Student: The target is endoribonuclease YbeY from Candidatus Woykebacteria: MFKVNCIIEPHYPVATKFLRSSVHKILDLLKMKSNTEVSVSIIGDRKMKLLNTQFASTTETTDVLSFSQIETMPASNFVDSVSSKYLYIGDIAISYPQAIKNAIKDEDLVDTAIQKLLVHGLLHLLGYDHQTPSDEMYMKKLHNNIMKELMVEEGV

The starting minibinder is: MEKNMTKEELKKEAEKIVKKIYDLFNNGKSSSEEKKEAFEEFKRLAKELGAKFQPSLFIRLLVKVPQ

Predicted complex (target, then binder):
């Protein structure tokens, strides 16, 4: 079972169960090991700006930032099977105001916009963006396939 | 004798410093040196808490800071 830590600023109307289930589905589609741990935070633009200013994100956007622990660890040959219960892969922070802006722009539900940002952040966190045009195209294709499987568009 | 803060005491100090960092960041009169000093104090507390990846602890505490 994946461990998904969700931290939501109190005034944003995002259900923890929605975030947790969305991340579980994404990690399952990505074939991640069941001992994977990740954190997701829903915050406002002021806190997002502080994080971006202080910690140089692995993403280049202000609607989602990812902070990968995988990129700072040595090769997996001595951290893998000896770890405690979970392998912590990092943190994703999402700006709720920017998710709203994206939802309006893309004519999506806010929940769909959040899921798009979760997929984007998880792919960056796992290192799928290696800064070549072919890596970018592969990441975009993978993102679209995951969104299709999430079946968020299944309304009724 | 040298005293070691408990993990609970260290967590409370880290909470205070993250709130201070947030307040300094949002205060137009704060100097760059004040912000730097506060963040260095957070790094020290995070190290004592065993937090090898400091953004994770900082993010968790920052979300708890009232608007």
């Amino acid at each position: 079972m994946f461990k998904v830590n969700c931290i939501i600023e109190p005034h944003y109307p995002v259900a923890t169960k929605f975030l947790r289930s969305s991340v579980h589905k994404i990690l399952d589609l990505l074939k991640m090991k069941s001992n994977t741990e990740v954190s997701v935070s829903i915050i406002g633009d002021r806190k997002m700006k502080l994080l971006n200013t202080q910690f140089a994100s692995t993403t280049e956007t202000t609607d989602v930032l990812s902070f990968s622990q995988i990129e700072t660890m040595p090769a997996s040959n001595f951290v893998d099977s000896v770890s405690s219960k979970y392998l912590y892969i990092g943190d994703i922070a999402i700006s709720y105001p920017q998710a709203i802006k994206n939802a309006i722009k893309d004519e999506d539900l806010v929940d769909t916009a959040i899921q798009k940002l979760l997929v984007h952040g998880l792919l960056h966190l796992l290192g799928y963006d290696h800064q070549t045009p072919s890596d970018e195209m592969y990441m975009k294709k993978l993102h679209n396939n995951i969104m299709k499987e999430l079946m968020v568009e299944e309304g009724v | 004798m040298e005293k070691n803060m408990t993990k609970e005491e260290l967590k409370k100090e880290a909470e205070k410093i993250v709130k201070k960092i947030y307040d300094l960041f949002n205060n137009g009169k704060s100097s760059s040196e004040e912000k730097k000093e506060a963040f260095e104090e957070f790094k020290r507390l995070a190290k004592e808490l065993g937090a090898k990846f400091q953004p994770s602890l900082f993010i968790r505490l920052l979300v708890k800071v009232p608007q």

Tutor: All structures and binding outcomes here are computed predictions, not measurements.

Student: The first variant puts glutamate in place of the binder's Tyr22, isoleucine in place of Val63 and phenylalanine in place of Gln67. On the target, Tyr22 lies against Arg46, Lys47 and Leu50, Val63 meets Ile7, Glu9 and Lys47, and Gln67 grazes Arg46. How does binding change?

Tutor: Predicted binding erodes sharply, and no reliable pose emerges. Losing the ring over target Leu50 may matter, but the mutations aren't separated.

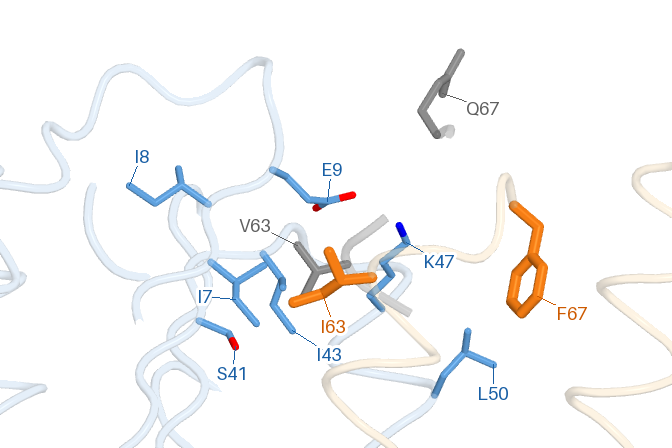
Isoleucine at binder 63 and phenylalanine at 67 near target Ile7, Glu9 and Lys47, with old side chains gray, new ones orange and the target blue. In every panel, a dashed line is a polar contact in that particular model; the text follows the consensus of the predictions, so the two can differ.

Student: Does it help to have methionine in place of Phe39, and tryptophan in place of both Val65 and Gln67? Phe39 touches target Gln54 and Phe55, and Val65's backbone hydrogen-bonds to target Lys47.

Tutor: It greatly worsens predicted binding. Methionine keeps both partners, but position 65 loses its hydrogen bond and binder Val63 shifts. The bulky tryptophans may unsettle the tail.

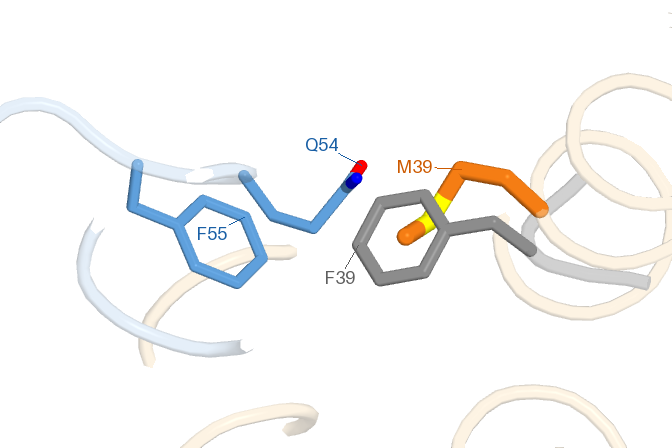
Methionine at binder 39, with target Gln54 and Phe55.

Student: Describe the affinity with tryptophan in place of Tyr22, over target Arg46, Lys47 and Leu50, and asparagine in place of the loosely engaged Gln67.

Tutor: Predicted affinity rises, making this the current lead. Tryptophan keeps all three partners, and asparagine hydrogen-bonds to target Glu9. The broader ring or the new bond could be responsible.

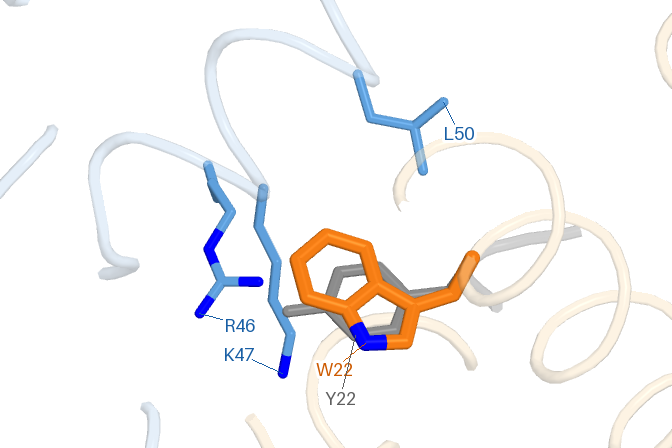
Tryptophan at binder 22, with target Arg46, Lys47 and Leu50.

Student: Take threonine in place of Phe53, valine in place of Pro55 and histidine in place of Ser56. On the target, Phe53 touches Phe67, Ser68, Gln69 and Tyr88, Pro55 touches Phe55 and Phe67, and Ser56 hydrogen-bonds to Tyr88 and Asp91. I claim binding stays about equal.

Tutor: False; it is predicted to bind better and becomes the current lead, carrying all five mutations. Threonine keeps Gln69 and Tyr88, valine adds Asp91, and histidine adds a hydrogen bond to target Ser39. Binder Lys52 gains a salt bridge to target Glu37. This richer polar network plausibly helps.

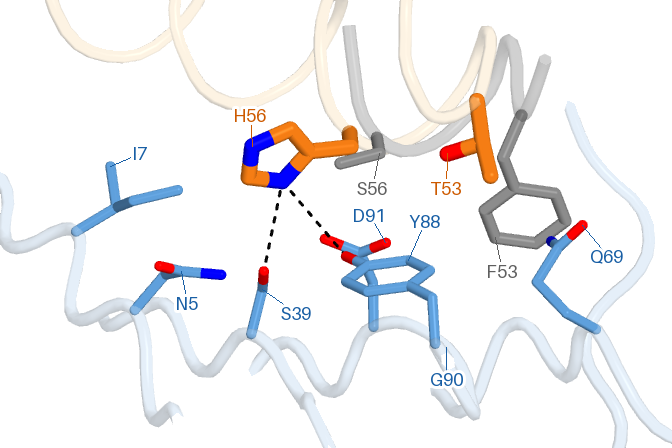
Threonine at binder 53 and histidine at 56, with target Ser39, Gln69, Tyr88 and Asp91.

Student: Is the candidate stronger or weaker with threonine in place of Ile17, lysine in place of Glu41 and arginine in place of Lys52? Only Lys52 touches the target, at Glu37 and Tyr88.

Tutor: Neither; it seems equivalent in the prediction, so the lead stays. Arginine keeps both partners, apparently supplying the same positive charge.

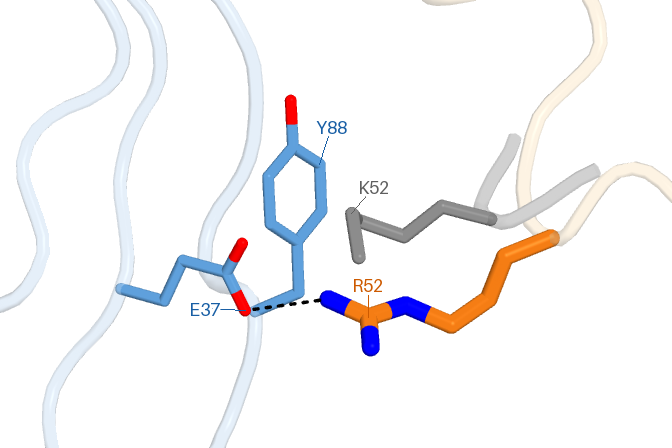
Arginine at binder 52, with target Glu37 and Tyr88.

Student: Explain the effect of tyrosine in place of Phe25, alanine in place of Glu34 and methionine in place of Arg60. Phe25 rests on target Lys49 and Leu50, Arg60 on target Ile7, and Glu34 has no lasting partner.

Tutor: Modelled binding erodes badly, with no dependable pose. Tyrosine's hydroxyl may suit that greasy patch poorly, though the cause is unresolved.

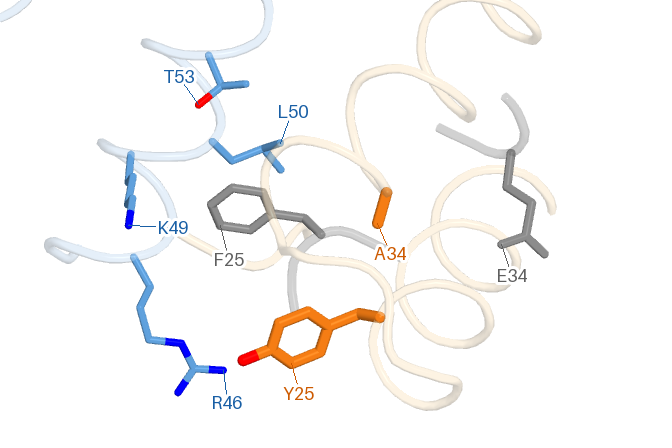
Tyrosine at binder 25 and alanine at 34, overlaid on the lead's pose, with target Lys49 and Leu50.

Student: Does binding improve or worsen with leucine in place of Phe42, which is off the interface, and arginine in place of Lys52, beside target Glu37 and Tyr88?

Tutor: It worsens in the prediction. Arginine keeps its salt bridge but nears the like-charged target Lys3. Since arginine was tolerated earlier, leucine may be disturbing the binder's own packing.

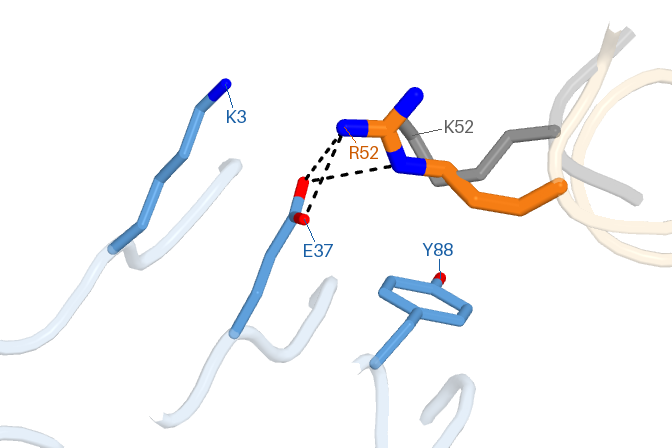
Arginine at binder 52, with target Lys3, Glu37 and Tyr88.

Student: What happens to affinity with phenylalanine in place of Ile21, tryptophan in place of Phe25 and alanine in place of Ile59? The first two touch target Leu50, while Ile59 meets target Ile7, Leu51 and Asp91.

Tutor: Predicted affinity falls steeply. Both rings reach Leu50, but alanine only brushes Leu51, the binder shifts and its Lys52 salt bridge breaks. A hollow at 59 is one plausible cause.

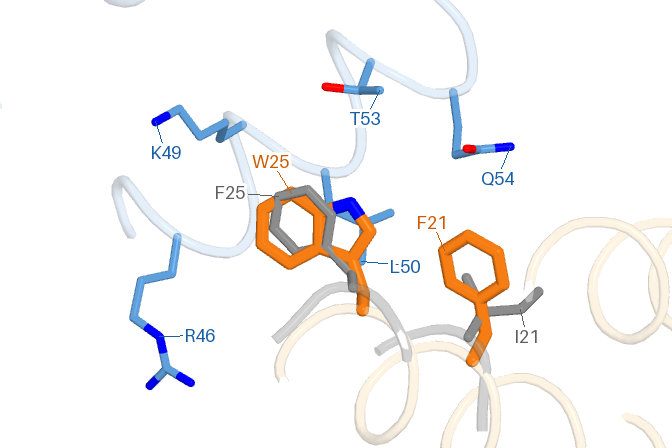
Phenylalanine at binder 21 and tryptophan at 25, with target Lys49 and Leu50.

Student: Consider leucine in place of Val55, phenylalanine in place of Leu62 and glutamate in place of Val65. On the target, Val55 touches Phe55, Phe67 and Asp91, Leu62 touches Lys47, Leu50 and Leu51, and Val65 bonds to Lys47. About equal to the lead, true or false?

Tutor: False; predicted binding is far worse, without a credible pose. Larger side chains at 55 and 62 may crowd the interface.

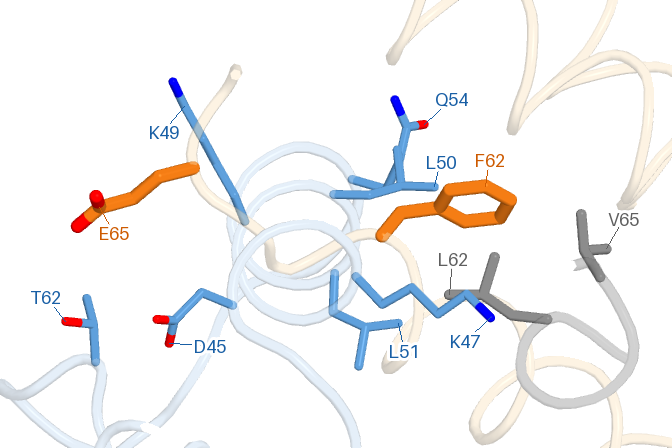
Phenylalanine at binder 62 and glutamate at 65, overlaid on the lead's pose, with target Lys47, Leu50 and Leu51.

Student: Would arginine in place of Lys20, alanine in place of Ser30 and arginine in place of Lys52 make a stronger candidate? Only Lys52 has steady partners, target Glu37 and Tyr88.

Tutor: It seems equivalent computationally, and the lead stands. The salt bridge survives and the other two stay off the target, so little change makes sense.

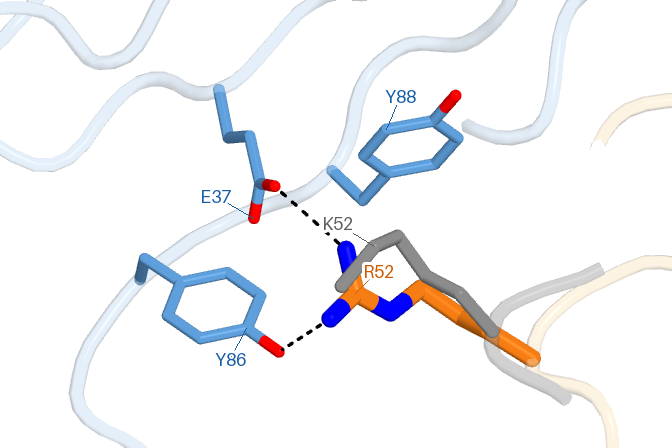
Arginine at binder 52, with target Glu37, Tyr86 and Tyr88.

Student: How does binding respond to proline in place of Ile21, against target Leu50, and glycine in place of Asn67, now just skimming target Glu9, His11 and Lys47?

Tutor: It erodes severely in the prediction, and no trustworthy pose remains. Proline lacks a backbone hydrogen-bond donor and probably disrupts the first helix.

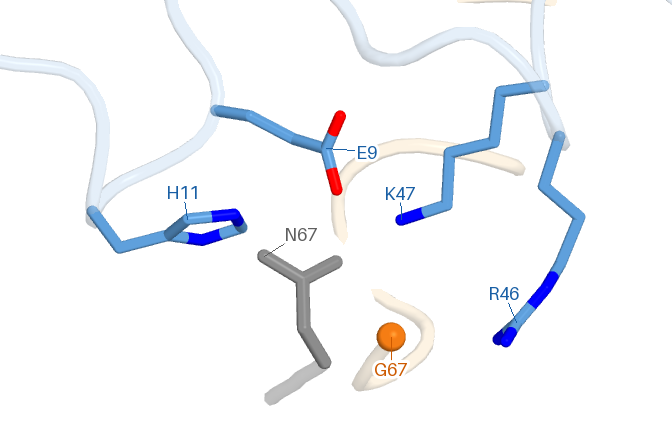
Glycine at binder 67, with target Glu9, His11 and Lys47.

Student: Is binding better or worse with leucine in place of Phe25, tyrosine in place of His56 and isoleucine in place of Leu62? His56 hydrogen-bonds to target Ser39, Tyr88 and Asp91, while the others flank target Leu50.

Tutor: Much worse, as modelled. The pose moves, tyrosine loses all three bonds, and the other two retain only Leu50. Both polar and greasy fit seem to suffer.

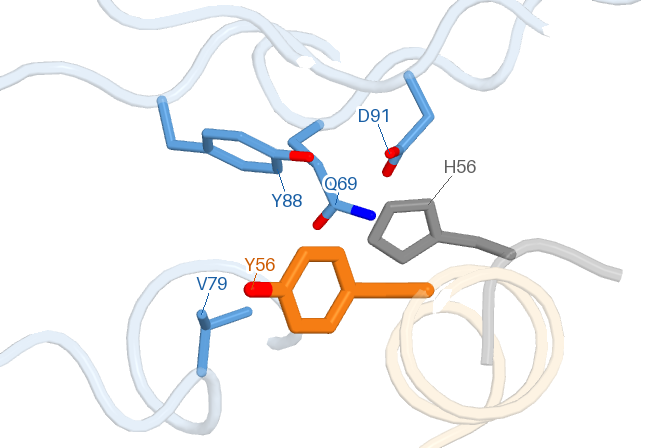
Tyrosine at binder 56 near target Tyr88 and Asp91, with the old binder overlaid on the new pose.

Student: Describe the affinity with aspartate in place of Asn26, proline in place of Phe39 and leucine in place of Phe58. On the target, Asn26 hydrogen-bonds to Arg46, Phe39 meets Gln54 and Phe55, and Phe58 covers Leu50, Leu51 and Phe55.

Tutor: Predicted affinity plunges, leaving no convincing pose. Two rings leave the hydrophobic patch and proline enters a helix; either could explain it.

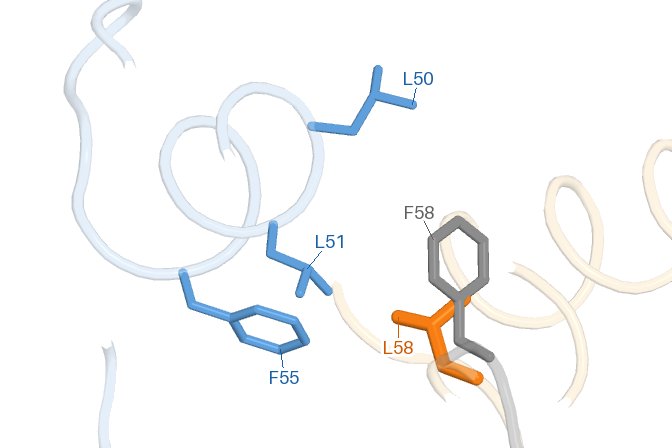
Leucine at binder 58, with target Leu50, Leu51 and Phe55.

Student: Take asparagine in place of Val55, leucine in place of Ile59 and alanine in place of Leu62, which together cover target Ile7, Leu50, Leu51, Phe55 and Phe67. I claim binding is about unchanged.

Tutor: False; it is predicted to be far weaker, and the pose is uncertain. Polar asparagine and small alanine probably cover that oily surface poorly.

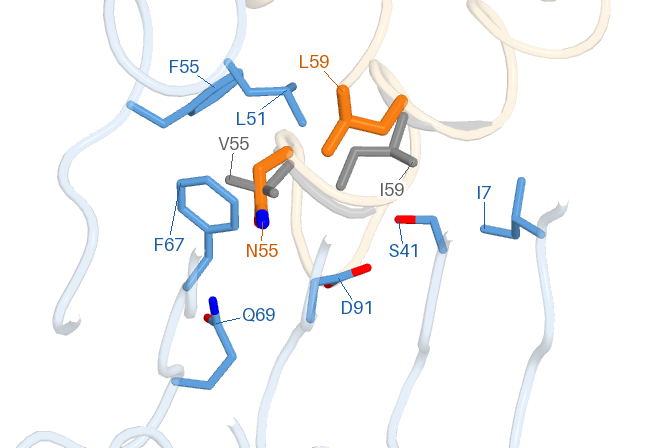
Asparagine at binder 55 and leucine at 59, overlaid on the lead's pose, with target Leu51, Phe55 and Phe67.

Student: Stronger or weaker with proline in place of Phe58 and phenylalanine in place of Leu62, both on target Leu50 and Leu51?

Tutor: Much weaker, the prediction suggests, with no settled pose. Proline removes a ring and may kink the third helix, so phenylalanine's share is unclear.

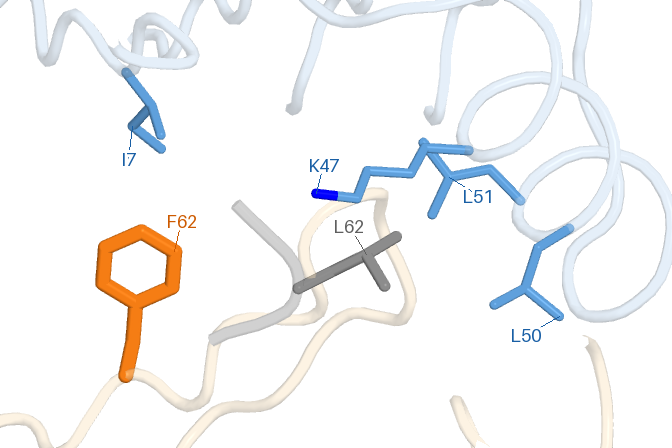
Phenylalanine at binder 62, overlaid on the lead's pose, with target Lys47, Leu50 and Leu51.

Student: Explain the effect of valine in place of Phe25, on target Lys49 and Leu50, and methionine in place of Leu62, on target Lys47, Leu50 and Leu51.

Tutor: Predicted binding erodes greatly. Methionine keeps leucine's contacts, but valine loses Lys49, and binder Arg60 leaves target Ile7. These modest changes don't fully explain the drop.

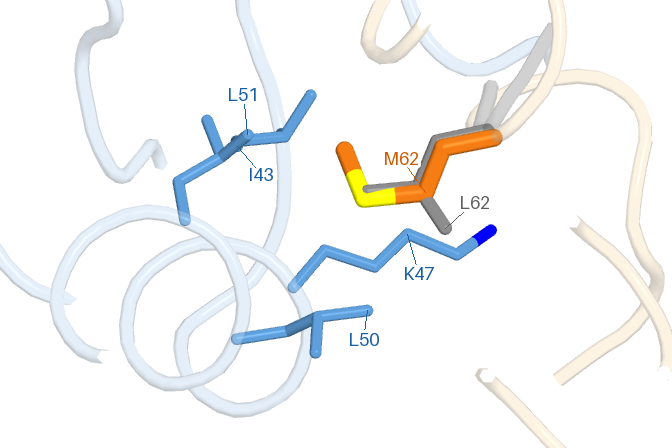
Methionine at binder 62, with target Lys47, Leu50 and Leu51.

Student: Which design is best overall, and what does this target want?

Tutor: The current lead, with Trp22, Thr53, Val55, His56 and Asn67, is predicted to bind better than the start: MEKNMTKEELKKEAEKIVKKIWDLFNNGKSSSEEKKEAFEEFKRLAKELGAKTQVHLFIRLLVKVPN

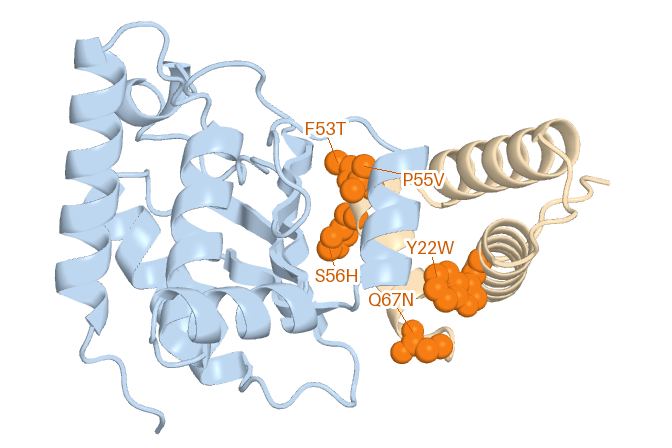
The final complex, target pale blue and binder pale orange, with changed side chains as orange spheres.

Tutor: The predictions favor hydrophobic cover over target Ile7, Leu50, Leu51, Phe55 and Phe67, from binder rings at 22, 25, 39 and 58 and aliphatic Ile21, Val55, Ile59 and Leu62. Around that, they favor binder His56 bonding to target Ser39, Tyr88 and Asp91, lysine or arginine at 52 facing target Glu37, and backbone bonds from 62 and 65 to target Lys47.

They disfavor prolines within helices, bulky aromatics in the tail, and shrinking the central hydrophobic side chains. Every variant altering binder Phe25 or Leu62 fares far worse, though always alongside other mutations, so no single substitution can take the blame.